Student: The target is a histidine kinase from Mizugakiibacter sediminis: MRVGELCNREVVFVRSDETARAAAEVMREFHVGDVVVVVERNGRNMPAGVVTDRDLAIEVVAKGVDPDAITAGDMITQRVVCAELEESYADVLDRMRRAGVRRMPVVDVHGALVGILALDDVLRFVSQQLAEIAQLITVQPQREAMVRA

The starting antibody Fv, numbered sequentially along each chain, is: VH: QVQLQESGPGLVKPSETLSLTCTVSGGSIRLKFWSWIRQPPGKGLEWIGYILDNAIIVYNPSLKSRVTISVDTAKNQFSLNLNSVTAADTAVYYCARLLDVYSSSSGNEDNEDVWGQGTPVTVSS VL: DIVMTQSPLSLPVTPGEPASMSCRSSQSLLDSKGNNYLDWYLQKPGQSPQLLIYLASKRASGVSDRFSGSGSGTNFTLKISRVEAEDVGVYYCMQDKDTPYTFGPGTKVDIK

Computed backbone of the complex, before any changes:
Amino acid sequence: MRVGELCNREVVFVRSDETARAAAEVMREFHVGDVVVVVERNGRNMPAGVVTDRDLAIEVVAKGVDPDAITAGDMITQRVVCAELEESYADVLDRMRRAGVRRMPVVDVHGALVGILALDDVLRFVSQQLAEIAQLITVQPQREAMVRA
Amino acid sequence: QVQLQESGPGLVKPSETLSLTCTVSGGSIRLKFWSWIRQPPGKGLEWIGYILDNAIIVYNPSLKSRVTISVDTAKNQFSLNLNSVTAADTAVYYCARLLDVYSSSSGNEDNEDVWGQGTPVTVSS
Amino acid sequence: DIVMTQSPLSLPVTPGEPASMSCRSSQSLLDSKGNNYLDWYLQKPGQSPQLLIYLASKRASGVSDRFSGSGSGTNFTLKISRVEAEDVGVYYCMQDKDTPYTFGPGTKVDIK
């Protein structure tokens, strides 16, 4: 039930000093609409923000800025909201709702990026729990029929 | 060159909140790791935590329940709040930008270890 | 937490002579890339700590070549080839491999 058990450990990121063009190329290569922007601290990648394809459209294309002249770090306009490995998924859902986000970078105790938690991952887990509860309802009538037989 | 200066009250009453601010000059606060460290009288150094742009905050577990670190990018400052203080929290408090291996590898001006002068804080009635 | 220890805790020295002190960590400070995340600081009386050595063996900018660091894993040494009067103070080792970052108790260097 912890974030570390639910999250996707393969996360797409760029360094903060990489260009906006590089961020767009990563989005194209990995077929994603956003990338985590990281800053390295002693061999660990620490999330500093998220850049989306919408950010690229608005801040680069619409403004006519050279995509090689602006960095992913320059494009961060919102603070990133992260989840910790040892958090319950319920606490993260509450934070997702308050922040209005469907995906959160997941960090370890050192603040290093180790994964990403999407609403889809949580929905899959909750759906599995509902399916197990539904089986108990089905089993109970069958058990009653067997006992009375 | 980047310089750090701590500010805040030098006397705090028990059970109240200690609030300190570090002003960063000569460089941008963005996308850097900023630390608070303290030193009780006649004792060694204790790392309190660090912050990256209010995005990643890591606290010493010994203080995590009472400490908040934050950044104000508009003022180029970062801050420390320590709740429910006792006499054990009496110390000199330092703000610092600790050396980063990445910065050292790149050879830029942000590859230096920088400390403030330290500000003494006494917790007493 | 990674516990840092230092010896000796007090080191009386004679100007012009070499000095040596050690630092030990409860866990290896060596990462998979071969880096040892061990720093040495000097805190002179009444001053903030100043970085002398980082990554176990690299001198910080502006630090005299009289200072050298060595060691790997869990055992580290700081050496001063010729002690000067301005070297008086407390020398701390610090690990920044894993949070919480932790300091040793210090080696106090005084003139005999």

Tutor: All structures and binding outcomes here are predictions from modeled complexes, not measurements.

Student: Does heavy-chain R30K with light-chain Y37S, D96H and T99S give better affinity?

Tutor: No, far poorer predicted affinity. Originally, heavy-chain R30 hydrogen-bonds to target G73's backbone. Light-chain Y37 and D96 bond to target N42, D96 also forms a salt bridge with target R41, and light-chain T99 bonds to target H110. The variant cannot be placed reliably, and no single mutation can be blamed.

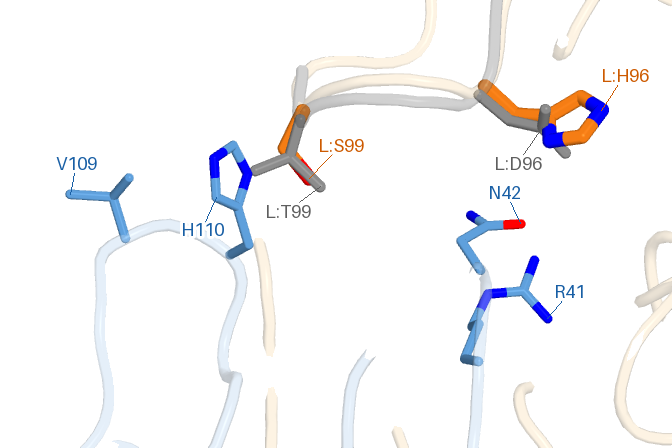
Light-chain D96H and T99S (old side chains gray, new orange) beside target R41, N42, V109 and H110 (blue). Each close-up shows one of several predicted models, with close polar atoms joined by dashes; the text counts only contacts that most of the models share.

Student: Which direction does affinity move with heavy-chain D53S?

Tutor: It stays about level in the prediction. The aspartate only grazes target R79, and serine finds no lasting partner. Some packing appears elsewhere without evident benefit, so the parent sequence stays.

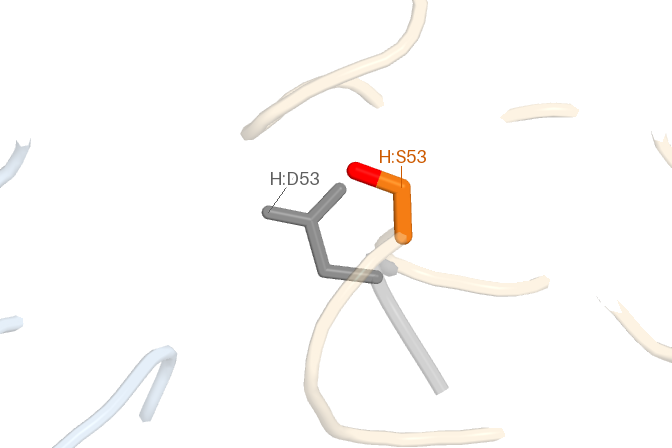
Heavy-chain D53S, with no target residue near enough to show.

Student: Does heavy-chain A55V bind more tightly than the parent sequence?

Tutor: Yes, it is predicted to. Alanine rests against target A48, while valine also reaches target V80. Its extra methyl groups probably fill out a small hydrophobic patch. A55V joins the parent sequence.

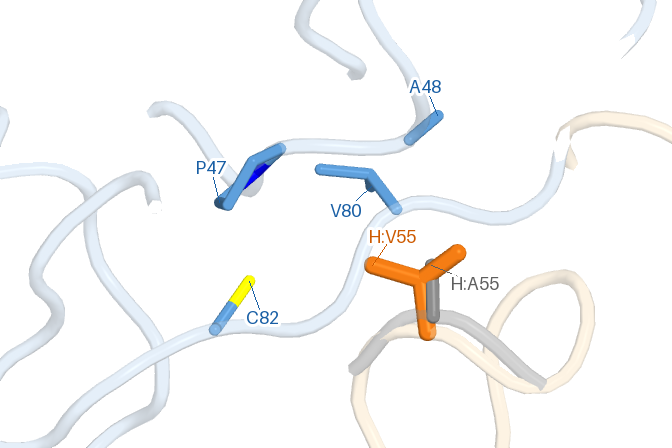
Heavy-chain A55V with target P47, A48, V80 and C82.

Student: Is binding preserved with light-chain D96Y?

Tutor: No, predicted binding is greatly reduced. Tyrosine lies against target N42 and keeps its backbone hydrogen bond there, but loses the side-chain bond and the salt bridge to target R41. A bulky ring may suit this polar site poorly, though this trial cannot tell which loss matters.

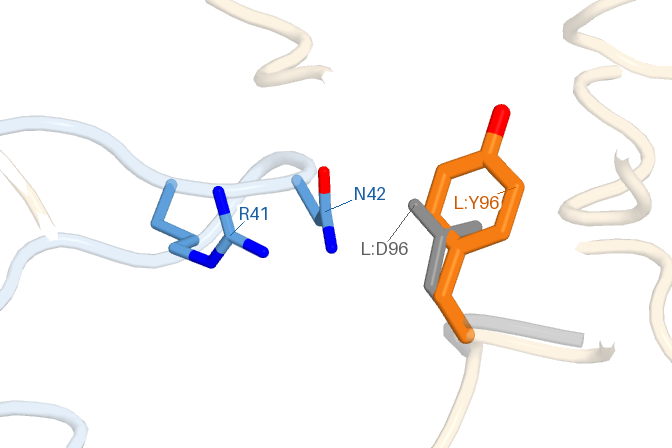
Light-chain D96Y with target R41 and N42.

Student: Is heavy-chain S104K likely to make the binder stickier?

Tutor: No, computed binding is about unchanged. Serine touches target R15, while lysine makes no consistent contact, suggesting that this touch contributes little.

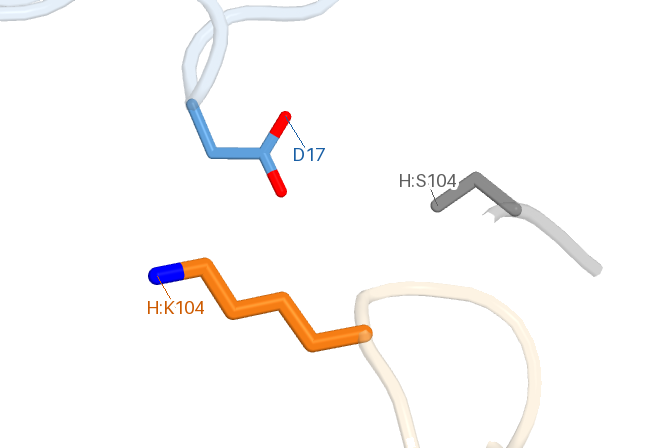
Heavy-chain S104K near target D17, with the old binder overlaid on the new pose.

Student: What consequence do heavy-chain F33N, L98I and V101I with light-chain Y37R have?

Tutor: Predicted binding becomes much weaker. In the parent sequence, heavy-chain F33 sits against target V39, R41 and M46, and the heavy-chain L98 backbone bonds to target R41. Heavy-chain V101 brushes target N42, which light-chain Y37 holds. Losing both aromatic rings may be costly, but there is no dependable model of the variant to confirm that.

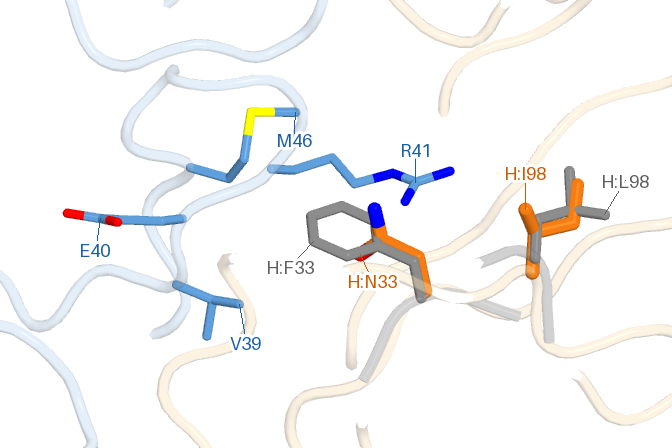
Heavy-chain F33N and L98I with target V39, E40, R41 and M46.

Student: Do heavy-chain F33E, I56F and S104D with light-chain K97Y improve affinity?

Tutor: No, predicted affinity is far poorer. Beforehand, heavy-chain I56 meets target M46, P47 and G111, and the light-chain K97 backbone bonds to target R44. The new contacts are too uncertain to read. Replacing heavy-chain F33 with a charge beside hydrophobic target V39 and M46 is one plausible cause.

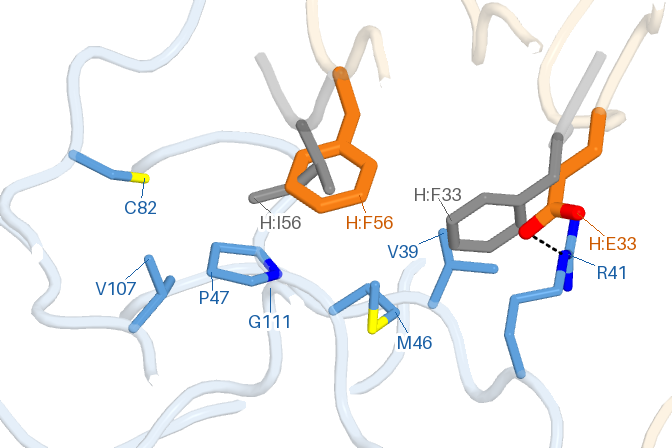
Heavy-chain I56F and F33E with target residues including V39, R41, M46 and P47.

Student: Which way does affinity move with heavy-chain I56T?

Tutor: Upward, in the prediction. Threonine keeps isoleucine's packing against target M46 and G111 and hydrogen-bonds to target P47's backbone. Satisfying that backbone with a small hydroxyl-bearing side chain probably helps. Elsewhere, heavy-chain V55 reaches target P47 and heavy-chain K64 pairs with target E84, while heavy-chain D100 eases off target R41. I56T is carried forward.

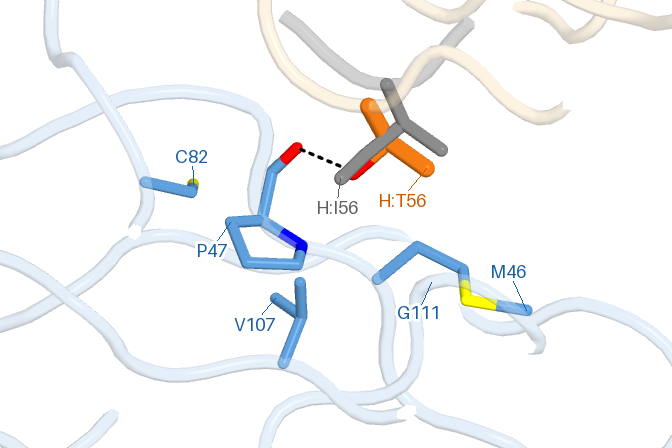
Heavy-chain I56T with target M46, P47, C82, V107 and G111.

Student: Does the variant with heavy-chain N54R, L98E, Y102R and S104K bind more tightly?

Tutor: No, less tightly, as modeled. Heavy-chain E98 gains a salt bridge to target R41, heavy-chain R102 bonds backbone to backbone with target N42, and heavy-chain K104 makes only glancing contact. However, heavy-chain R54 brings positive charge near target R79, heavy-chain L31 leaves target V39, and heavy-chain L99 loses its bond to target R41. Repulsion and these losses may outweigh the gains.

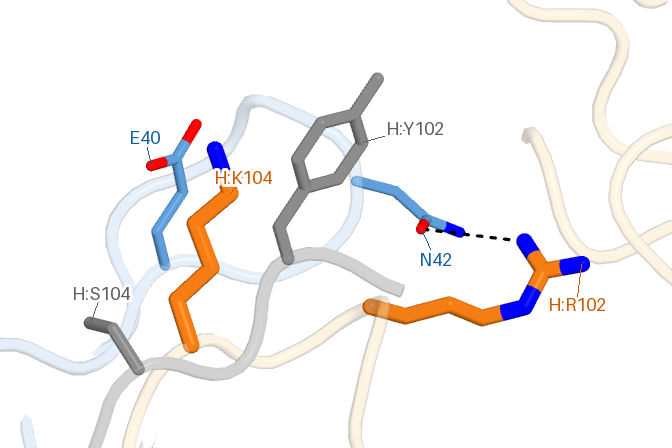
Heavy-chain Y102R and S104K near target E40 and N42, with the old binder overlaid on the new pose.

Student: Does binding survive heavy-chain F33H, T56Y and S105G with light-chain Y37F?

Tutor: No, it is predicted to fall sharply, and no trustworthy arrangement emerges. Heavy-chain S105 only skims target D17 beforehand, so the other mutations seem likelier causes. They make heavy-chain 33 more polar, enlarge heavy-chain 56, and remove the light-chain Y37 hydroxyl that bonds to target N42's backbone.

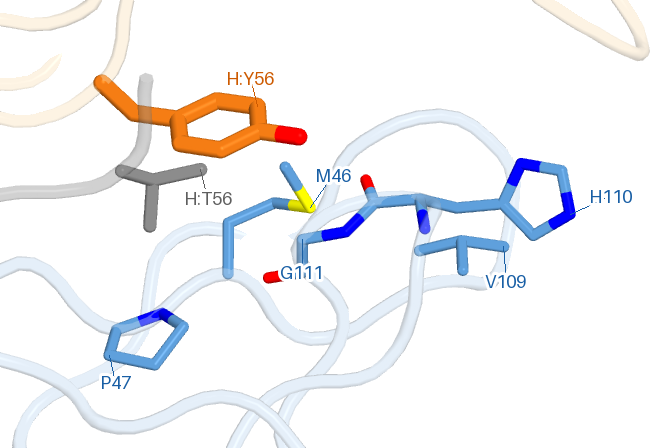
Heavy-chain T56Y with target M46, P47, V109, H110 and G111.

Student: Are heavy-chain Y50M, N54D, D100N and Y102K likely to make it stickier?

Tutor: Yes, it is expected to be stickier. Heavy-chain M50 trades a hydrogen bond to target H110's backbone for packing against target M46. Heavy-chain N100 bonds to the backbones of target E40 and N42 and leans on target R41, all of which aspartate hardly reaches. Its amide can donate hydrogen bonds, which may explain the closer fit.

Heavy-chain D54 lies near target R79 and heavy-chain K102 against target E40, both complementary in charge. Heavy-chain S103 also gains bonds to target E40, while heavy-chain L98 loses its bond to target R41. All four mutations enter the parent sequence, with none individually credited.

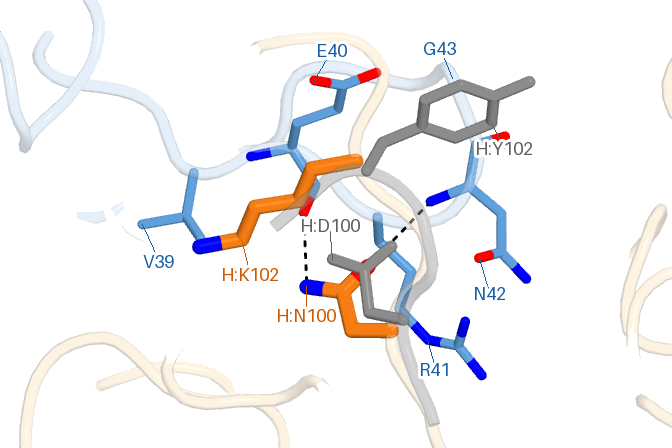
Heavy-chain D100N and Y102K with target V39 through G43.

Student: What does heavy-chain V101T do to binding?

Tutor: Essentially nothing, by prediction. Threonine adds a side-chain hydrogen bond to target N42, but valine's backbone-to-backbone bond there disappears, plausibly an even exchange. Valine stays.

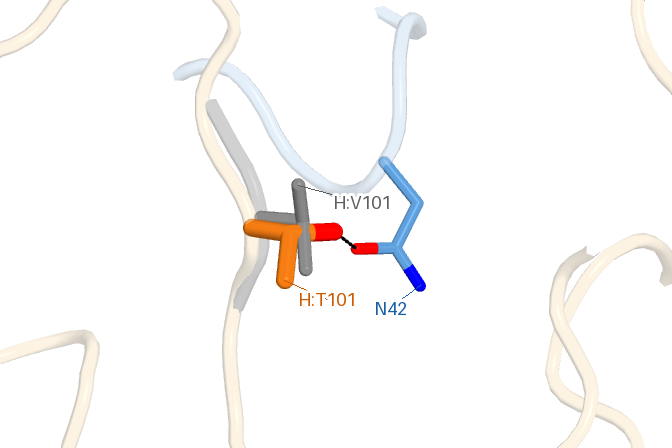
Heavy-chain V101T with target N42.

Student: Do heavy-chain F33Y and D54I with light-chain K97Y and Y101F give better affinity?

Tutor: No, far poorer computed affinity. Heavy-chain Y33 keeps target R41 but loses target V39 and M46, and heavy-chain I54 remains marginal. Both light-chain positions retain their contacts. Despite new bonds elsewhere, heavy-chain R30, L31 and M50 also lose contacts. Disrupted hydrophobic packing is a reasonable explanation, although F33Y is not tested alone.

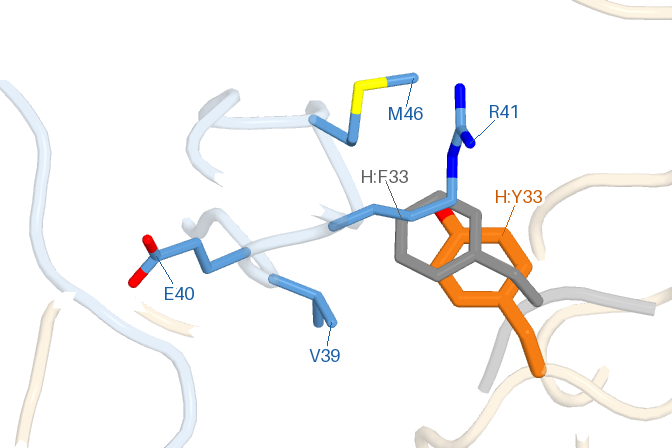
Heavy-chain F33Y with target V39, E40, R41 and M46.

Student: Where does affinity go with heavy-chain L52F plus light-chain D96E, K97N and D98P?

Tutor: Steeply downward, in the model. Heavy-chain L52 spans target V39, M46 and A48, whereas phenylalanine meets only V39. Light-chain E96 keeps the salt bridge but loses the side-chain bond to target N42. Light-chain N97 adds a hydrogen bond to target R44, while light-chain P98 gives up the salt bridge there. Heavy-chain R30 and L31 lose contacts too, so several losses could contribute.

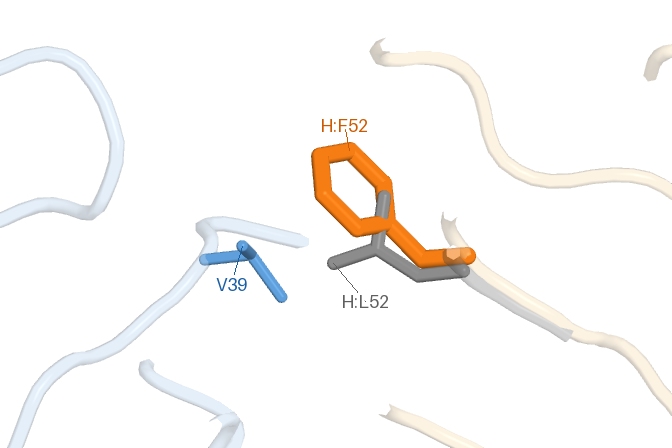
Heavy-chain L52F near target V39, with the old binder overlaid on the new pose.

Student: Does heavy-chain S104N bind more tightly than the parent sequence?

Tutor: No, about as tightly, by prediction. Serine contacts target R15 and bonds through its backbone to target E40, while asparagine only brushes both. The position again seems tolerant, and serine stays.

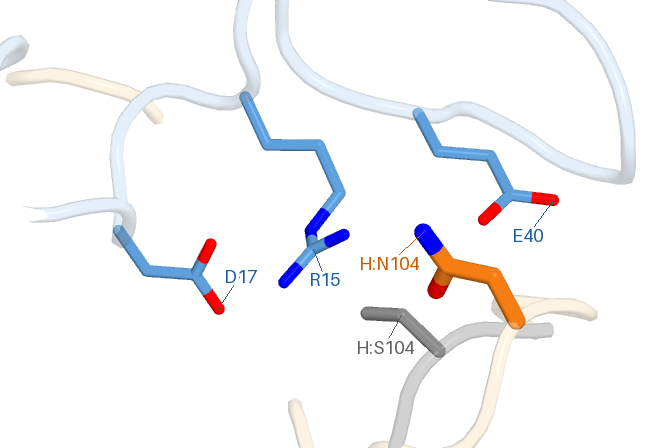
Heavy-chain S104N with target R15, D17 and E40.

Student: Is binding preserved with light-chain D96N?

Tutor: Yes, predicted binding is essentially preserved, though the mutation is not kept. Asparagine loses the salt bridge to target R41 but retains the backbone and side-chain bonds to target N42. Set beside tyrosine's result, this suggests that compact size and hydrogen bonding matter more here than charge.

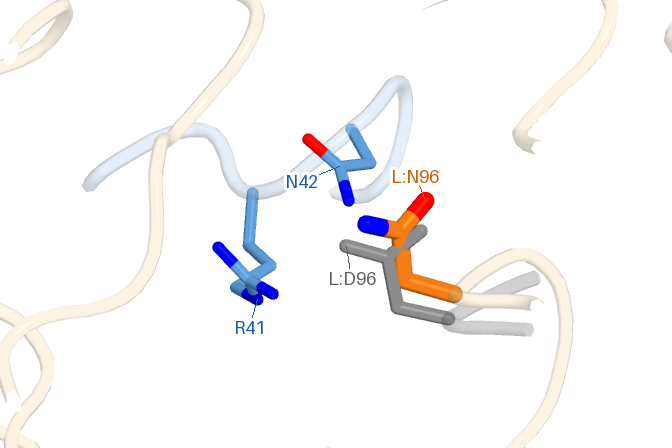
Light-chain D96N with target R41 and N42.

Student: Which design is best overall?

Tutor: The one carrying heavy-chain Y50M, N54D, A55V, I56T, D100N and Y102K, predicted to bind far better than the start: VH: QVQLQESGPGLVKPSETLSLTCTVSGGSIRLKFWSWIRQPPGKGLEWIGMILDDVTIVYNPSLKSRVTISVDTAKNQFSLNLNSVTAADTAVYYCARLLNVKSSSSGNEDNEDVWGQGTPVTVSS VL: DIVMTQSPLSLPVTPGEPASMSCRSSQSLLDSKGNNYLDWYLQKPGQSPQLLIYLASKRASGVSDRFSGSGSGTNFTLKISRVEAEDVGVYYCMQDKDTPYTFGPGTKVDIK

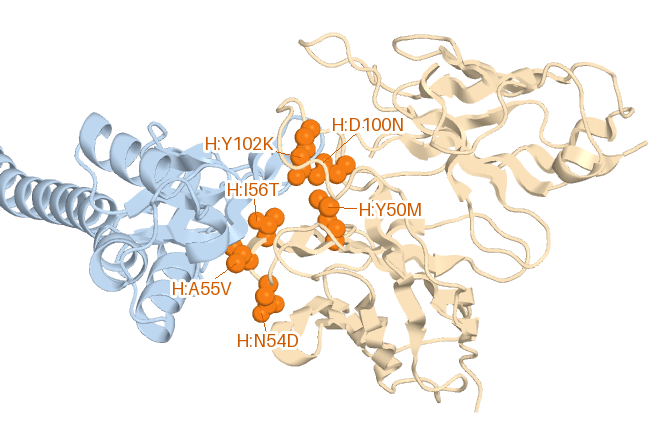
The final complex, with the target pale blue, the binder pale orange and the mutated side chains as orange spheres.

Student: What does this target want from a binder?

Tutor: The predictions favor hydrophobic cover over target V39, M46, A48 and V80, supplied by heavy-chain L31, F33, M50, L52 and V55, with a small hydrogen-bonding residue at heavy-chain 56 for target P47's backbone. Only heavy-chain A55V and I56T show gains in isolation.

They also favor polar partners along target E40 to R44: heavy-chain N100 and its loop neighbors, light-chain Y37 and D98, and aspartate or asparagine at light-chain 96. Heavy-chain 53, 101 and 104 tolerate the single mutations tried.

The clearest thing to avoid is a bulky ring at light-chain 96. Less certainly, because the mutations come in groups, the predictions disfavor replacing heavy-chain F33 or light-chain Y37, putting aromatics at heavy-chain 52 or 56, and placing positive charge at heavy-chain 54 beside target R79.